Antibody Fv replacements against a Halomonas head-tail connector protein

The target was a head-tail connector protein from Halomonas, possibly a single domain of it. The site lay across a helical face and the neighbouring loops.

Target sequence: MLDLEIIKQQCRIEPDESDEDQLLETYSNAARRYVENYTDRSLFETPEAALLSGAESPLVLDDDITTAMLVYIAYRFEDRQGEKPLPPAVNEILWPYRRLGV

Starting Fv, heavy chain (HC) and light chain (LC): VH: EVQLQQSGAELVKPGASVKLSCTASGFTFTDYFMHWVKQRPEQGLEWIGRINPGNGNTKYDPKFQGKATITADTSSNSAYLQLSSLTSEDTAVYYCSRENDILFLGYWGQGTLVTVSA VL: DIQMTQSPSSLSASLGGKVTITCKASQDVYGLLAWYQHKPGKGPRLLIHYASILRPGIPSRFSGSGSGRDYSFSISNLEPEDIATYYCLQTSSGLTFGGGTKLEIK

Computed backbone of the complex, before any changes:
């Protein structure tokens, strides 16, 4: 979903370092799931993919969501044990994108 | 300290319904999904579904559609699991769980035994 | 729906030994996999998340690895308190537990 090169830039990893590529991809997938859980919506890269999926409340990747995902990834990369609360900025960016329920 | 306190054991007859409770403390209740998990003897763990207490939205494993209803009450910081049309297959321990990173089930209640017996 | 096939269903091993448990998914779960320890009368305990990352306070003799559809969990230097049932959980699409592995120490 996100380019590995942009992820490395956010994490301050040299572009040609590949030792952490698998973990960064795992955290990128975790960021996607975080966005979907927080917003209660399915996340797609393009409007065409969202339409093709038939999802009821699709969310299409944009610059705000990308920013929230990069903050998530970088924070998890720094705190590998995963117990610290995320920076408030992640939820603050995603708040307007939530599906409102009943 | 995160705590999930579940209601006591239930002995119920086939065909009846039961409503289990899970009361949360030590965190902001509306910030986290609450999950329910079934554990039958010798059959392991099965995810039932979850609720977003902030908006009331639910998702269920297809196997529990029509069997389980998950609700939440933000005034009492409680999640509920209602099981309908009970059969012997519903005899199990039921756990509530809070996610620890919106992705994984990191905090668990003590479990509630439901026994369905004629 | 993602199915998780966990193997073996039961294990017996000696104190100080090593055991390995595997989970295979019916489709890629992208490293969104956890390992739990479950003892009777208590809720499950999260040991490992993100396939390989130990939770705070979990001894390093527990480990996890894998990617795609294939994941492994190992316990080295087995201790008596490791007697439990162990489960994997995928969270990529819905939540699916593996069938469990009952570990006994002889």
């Amino acid at each position: 979903m996100l380019d590995l090169e942009i992820i490395k830039q956010q994490c301050r990893i040299e572009p040609d370092e590949s030792d952490e590529d698998q973990l960064l991809e795992t955290y990128s997938n975790a960021a996607r799931r975080y966005v979907e859980n927080y917003t209660d919506r399915s996340l797609f890269e393009t409007p065409e993919a969202a339409l093709l999926s038939g999802a009821e409340s699709p969310l299409v990747l944009d610059d705000d969501i990308t920013t929230a995902m990069l903050v998530y990834i970088a924070y998890r990369f720094e705190d590998r044990q995963g117990e610290k609360p995320l920076p408030p900025a992640v939820n603050e960016i995603l708040w307007p994108y939530r599906r409102l329920g009943v | 300290e995160v705590q999930l306190q579940q209601s006591g054991a239930e002995l119920v007859k086939p065909g009846a319904s039961v409503k289990l409770s899970c009361t949360a403390s030590g965190f902001t209740f509306t910030d986290y999904f609450m999950h329910w998990v079934k554990q039958r003897p010798e059959q392991g763990l099965e995810w039932i579904g979850r609720i977003n207490p902030g908006n009331g939205n639910t998702k269920y494993d297809p196997k529990f559609q029509g069997k389980a209803t998950i609700t939440a009450d933000t005034s009492s910081n409680s999640a509920y699991l209602q099981l309908s049309s009970l059969t012997s297959e519903d005899t199990a321990v039921y756990y509530c769980s809070r996610e620890n990173d919106i992705l994984f089930l990191g905090y668990w209640g003590q479990g509630t035994l439901v026994t369905v017996s004629a | 729906d993602i199915q998780m096939t966990q193997s073996p269903s039961s294990l017996s091993a000696s104190l100080g030994g090593k055991v390995t448990i595997t989970c295979k998914a019916s489709q890629d779960v992208y490293g969104l996999l956890a390992w739990y320890q479950h003892k009777p009368g208590k809720g499950p305990r999260l040991l490992i998340h993100y396939a390989s990352i130990l939770r705070p306070g979990i001894p390093s003799r527990f480990s996890g690895s894998g990617s795609g559809r294939d994941y492994s969990f190992s316990i080295s230097n087995l201790e008596p308190e490791d007697i439990a049932t162990y489960y994997c959980l995928q969270t990529s699409s819905g939540l699916t537990f593996g069938g469990g592995t009952k570990l006994e120490i002889k």

Every structure and effect described here came from computational prediction, and none was measured. Numbering ran sequentially along each chain, not by an antibody scheme. Binder residues carry HC or LC, and unprefixed residues belong to the target. Each mutant was made from and compared with the working design, the best so far, which at first was the starting Fv.

1. After HC L103I, the predicted interface was plausibly as stable as before. HC Leu103, in CDR-H3, had packed against Ala30 and Arg33, and isoleucine did the same. The helical surface apparently did not distinguish between these similarly sized hydrocarbons. The working design kept leucine.

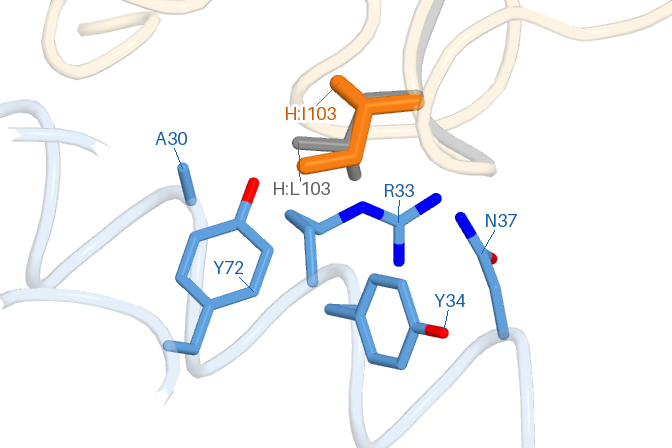
HC L103I near Ala30, Arg33, Tyr34, Asn37 and Tyr72, with the old side chain in gray, the new one in orange and target residues in blue. In every panel, a dashed line is a polar contact in that particular model; the text follows the consensus of the predictions, so the two can differ.

2. LC G31P was expected to make binding neither stronger nor weaker. LC Gly31, in CDR-L1, had only grazed Thr26, and the more rigid proline grazed Gln22 and Thr26. Elsewhere, HC Asn52 gained a hydrogen bond to Asp40, HC Leu103 traded packing on Ala30 for Asn37, and HC Asp101 lost its salt bridge with Arg76. These shifts may have balanced out, and the replacement was not kept.

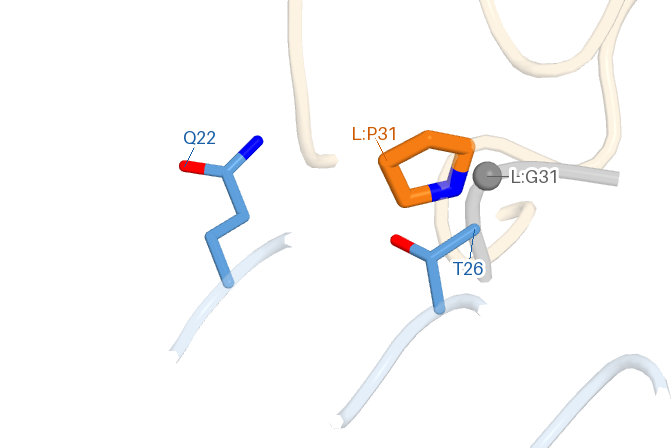
LC G31P with Gln22 and Thr26.

3. With HC I102A in place, the binder matched the working design in predicted binding. HC Ile102, in CDR-H3, had rested on Tyr34, whereas the small alanine merely brushed Arg76. The bridge from HC Asp101 to Arg76 and the packing of HC Leu103 on Ala30 also disappeared. The contacts did not explain why these losses cost nothing evident. Isoleucine stayed.

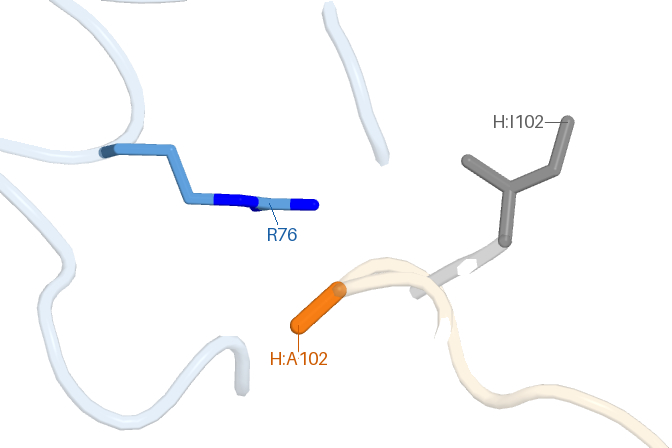
HC I102A beside Arg76, with the old binder laid onto the new pose.

4. The HC N55K mutant was predicted to associate with the target about as readily as the working design. HC Asn55, in CDR-H2, had made only glancing contact with Asp40, Arg99 and Gly101. Lysine hydrogen-bonded to the Arg99 backbone but brought its positive charge close to Arg98, and HC Asp101 lost its bridge to Arg76. Repulsion may have offset the new bond. Lysine was not adopted.

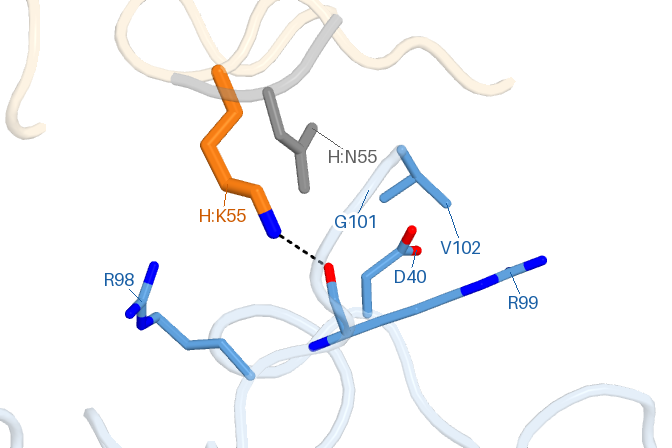
HC N55K among Asp40, Arg98, Arg99, Gly101 and Val102.

5. LC T91V made no appreciable difference to computed binding. LC Thr91, in CDR-L3, had hydrogen-bonded to Arg33 through its backbone. Valine, similar in shape but lacking the hydroxyl, left only a faint contact with that arginine. The bond seemed dispensable in this setting, but nothing was gained and threonine remained.

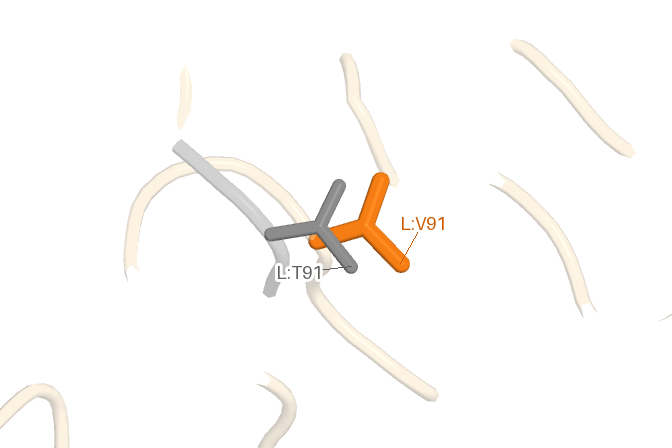
LC T91V, with no target residue near enough to be drawn.

6. Following LC L54I, the modelled complex was about equally stable. LC Leu54, in CDR-L2, had scarcely reached Gln81, and the same held for isoleucine. Moving the branch of such a peripheral side chain probably changed little that the target encountered. The working design was unchanged.

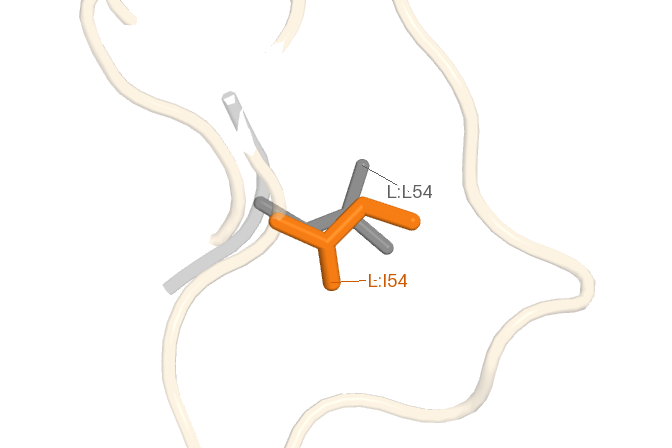
LC L54I, with no target residue within drawing range.

7. The predicted interface after LC L54F was also plausibly as stable as before. Like leucine, the larger phenylalanine only skimmed Gln81. Together with the isoleucine mutant, this suggested that there was no pocket here for extra hydrophobic bulk to fill. Leucine was retained.

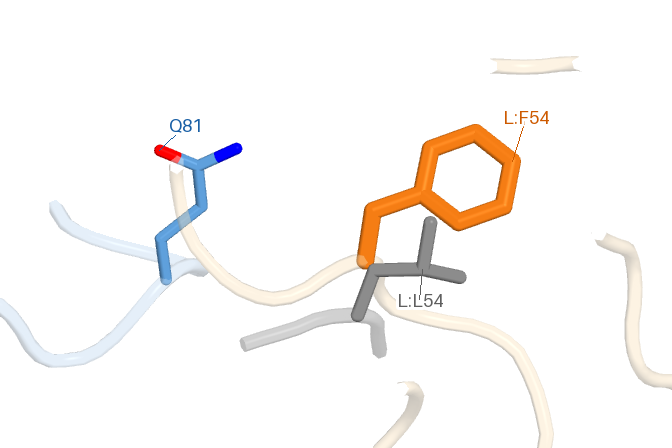
LC L54F next to Gln81.

8. There was reason to expect that LC S92R left binding strength about the same. The backbone of LC Ser92, in CDR-L3, had hydrogen-bonded to Arg33, whereas the new arginine made only slight contact with it. LC Ile53 gained packing on Gln81, and HC Asp101 lost its bridge to Arg76. A positive side chain probably had little to gain beside a target arginine, and it was not carried forward.

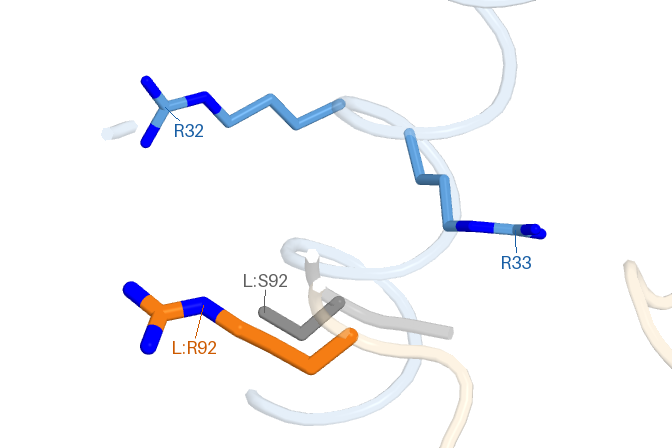
LC S92R with Arg32 and Arg33.

9. With HC N57G, predicted binding was level with that of the working design. HC Asn57, in CDR-H2, had both packed against Asp40 and hydrogen-bonded to it. Glycine, having no side chain, made no lasting contact, while LC Tyr50 gained a hydrogen bond to Arg76. Either that compensated or the asparagine had contributed little. The working design kept asparagine.

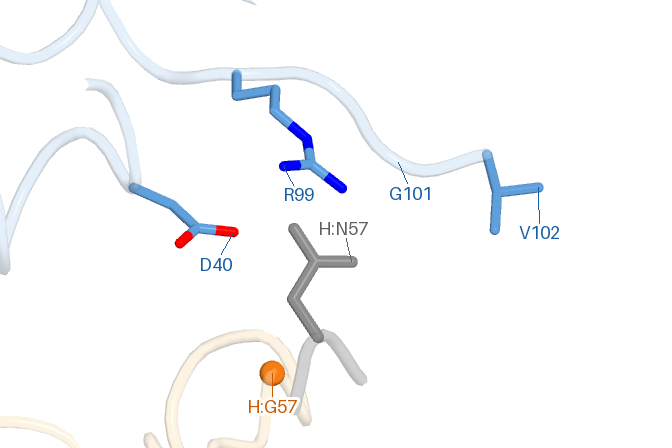
HC N57G near Asp40, Arg99, Gly101 and Val102.

10. The LC G94F mutant was expected to associate as readily as the working design. LC Gly94, in CDR-L3, had been at the edge of contact with Arg33, and phenylalanine made no consistent contact with the target. The ring apparently found no surface to lie against, so glycine stayed.

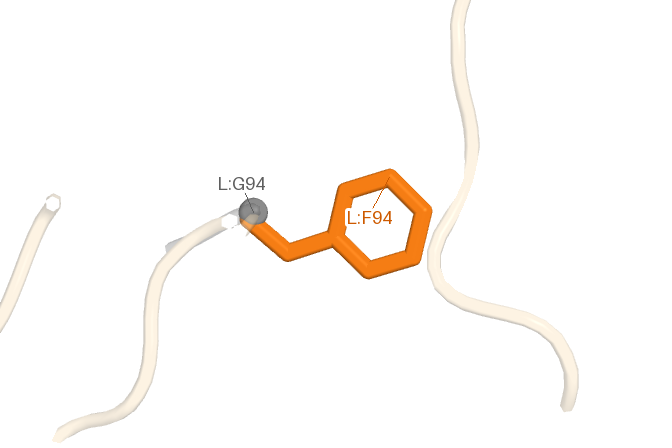
LC G94F, with no target residue close enough to appear.

11. HC N55Y made predicted binding stronger. Where HC Asn55 had only brushed Asp40, Arg99 and Gly101, tyrosine packed on Arg98 and Arg99 and hydrogen-bonded to the Arg99 backbone. HC Arg50 also gained a hydrogen bond to Asn37, and HC Ile102 gained packing on Leu86. Lysine had reached the same backbone without benefit, so the advantage plausibly came from a neutral ring that could lie against the arginines without repelling them. This mutant became the working design.

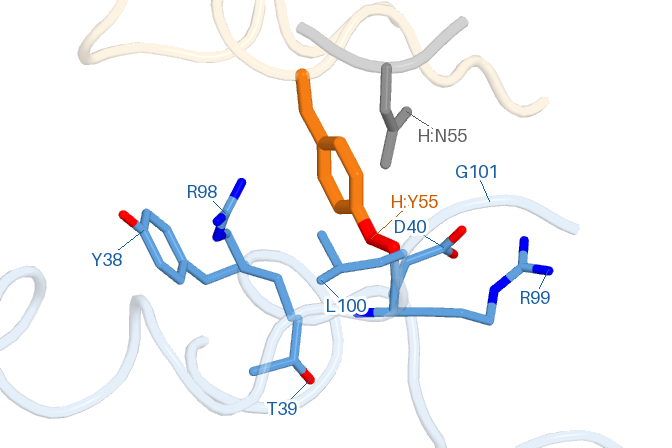
HC N55Y with Tyr38, Asp40, Arg98 and Arg99.

12. Following HC L103D, the modelled complex was more stable. Leucine had offered only packing on Ala30 and Arg33. Aspartate packed on Tyr34, hydrogen-bonded to Tyr72 and formed a salt bridge with Arg76. HC Asp101 gave up its own bridge to Arg76 and bonded to it through the backbone instead. HC Ile102 moved from Tyr34 and Leu86 onto Arg76, and the LC Tyr30 backbone gained a hydrogen bond to Thr26. The carboxylate probably satisfied polar groups that neither leucine nor isoleucine could. The working design now carried HC N55Y/L103D.

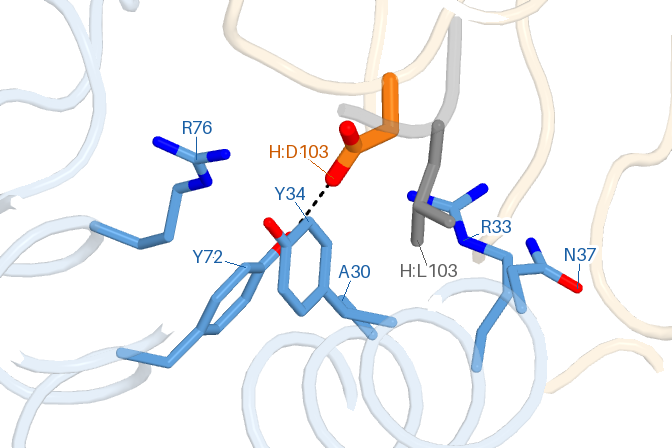
HC L103D among Ala30, Arg33, Tyr34, Tyr72 and Arg76.

13. After LC Y30K, the predicted interface was plausibly less stable. LC Tyr30, in CDR-L1, had packed on Asn29 and made a backbone hydrogen bond to Thr26. Lysine still packed on Asn29, but the backbone bond shifted to that residue and the positive charge sat close to Arg32. LC Ser92 also lost a hydrogen bond to Arg32. Removal of the ring and charge repulsion could both have contributed. Tyrosine was retained.

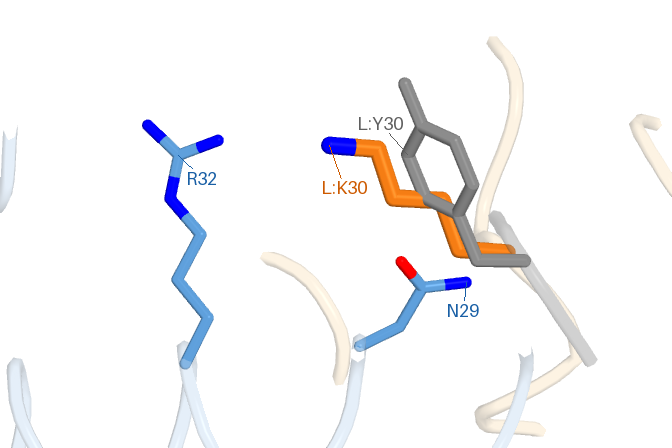
LC Y30K with Asn29 and Arg32.

14. There was reason to expect that LC Y30I weakened binding. Isoleucine likewise kept the packing on Asn29 and moved the backbone bond there from Thr26. Meanwhile LC Leu32 came away from Asn29, LC Tyr50 lost its hydrogen bond to Arg76, and the LC Leu54 backbone lost its bond to Gln81. Since a neutral replacement also fared worse, charge could not be the whole explanation at this position, and tyrosine may have helped to seat the light chain. It stayed in the working design.

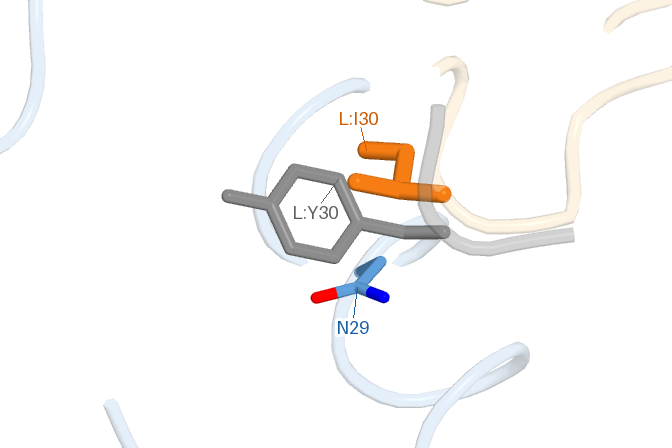
LC Y30I against Asn29.

15. With HC D103F in place, the binder fell far below the working design in predicted binding. Phenylalanine packed on Arg33 and Asn37, giving up aspartate's contact with Tyr34, hydrogen bond to Tyr72 and salt bridge with Arg76. HC Asp101 swapped its backbone bond to Arg76 for a salt bridge again, HC Ile102 returned from Arg76 to Tyr34, and HC Tyr55 exchanged Arg98 for Trp95. The large drop suggested that hydrophobic bulk was a poor substitute for the carboxylate, even with another acid bridging Arg76. Aspartate was kept.

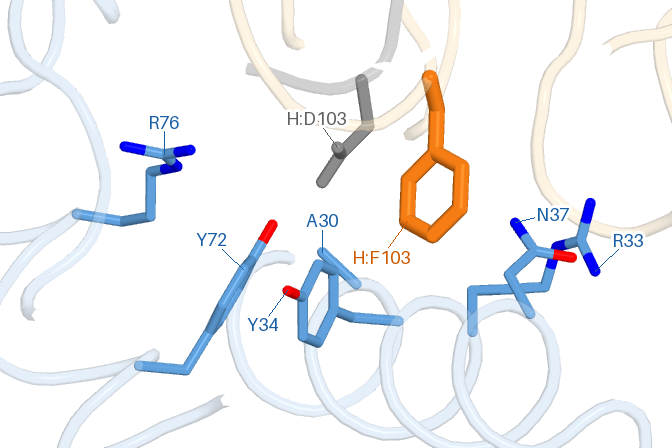
HC D103F with Arg33, Tyr34, Asn37, Tyr72 and Arg76.

16. The HC D101N mutant was predicted to associate more readily than the working design. HC Asp101, in CDR-H3, had packed on Pro85 and made a backbone hydrogen bond to Arg76. Asparagine preserved both, added packing on Gly82 and Lys84, and hydrogen-bonded to the Gly82 backbone. LC Tyr30 lost its bond to Thr26, and LC Ile53 its packing on Arg80. With HC Asp103 already pairing with Arg76, a neutral amide able to donate a hydrogen bond probably suited this loop better than another negative charge. The replacement was kept.

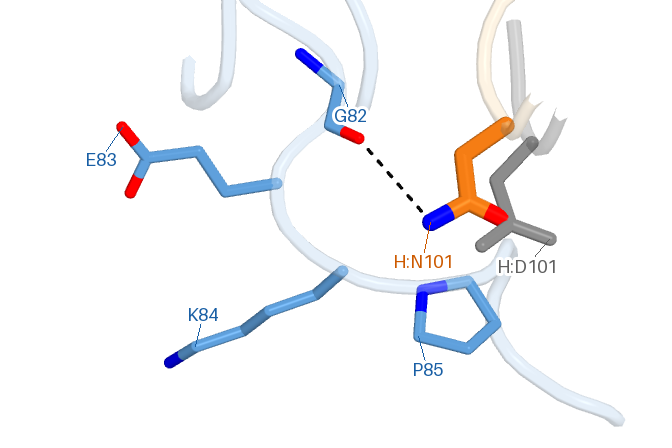
HC D101N along Gly82, Glu83, Lys84 and Pro85.

The best design overall carried HC N55Y/D101N/L103D with an unchanged light chain. Its predicted binding was far better than that of the starting Fv, and its interface was modelled with confidence.

Final sequences: VH: EVQLQQSGAELVKPGASVKLSCTASGFTFTDYFMHWVKQRPEQGLEWIGRINPGYGNTKYDPKFQGKATITADTSSNSAYLQLSSLTSEDTAVYYCSRENNIDFLGYWGQGTLVTVSA VL: DIQMTQSPSSLSASLGGKVTITCKASQDVYGLLAWYQHKPGKGPRLLIHYASILRPGIPSRFSGSGSGRDYSFSISNLEPEDIATYYCLQTSSGLTFGGGTKLEIK

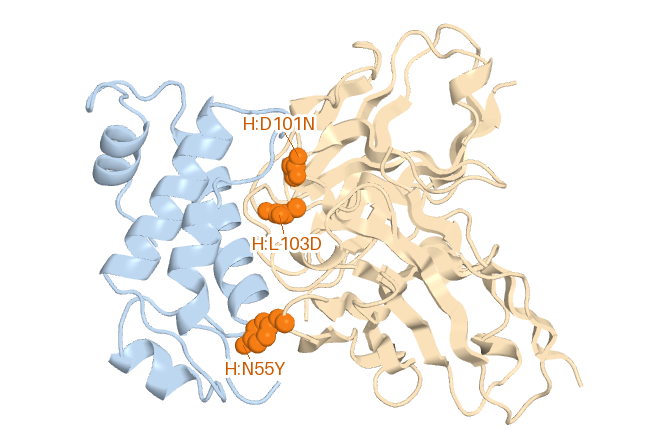
The final complex, with the target in pale blue, the binder in pale orange and the side chains changed by HC N55Y/D101N/L103D as orange spheres.

For this arginine-rich site, the predictions favored an acid at HC 103, where the final aspartate bridged both Arg33 and Arg76 and hydrogen-bonded to Tyr72. Alongside that acid, they favored a neutral amide at HC 101 against the loop from Gly82 to Pro85. They also favored tyrosine at HC 55, beside Arg98 and Arg99, and at LC 30, on Asn29. The modelled interface further rested on HC Phe33 and HC Arg50 at Asn37, LC Leu32 and LC Tyr50 along the helix around Ala30, and CDR-L2 at Gln81, although most of those residues were never varied.

The predictions argued against a hydrophobic side chain in place of HC Asp103, and against lysine or isoleucine in place of LC Tyr30. Positive charges introduced near the target's arginines never helped, and added bulk at the peripheral LC positions 31, 54 and 94 brought no predicted gain.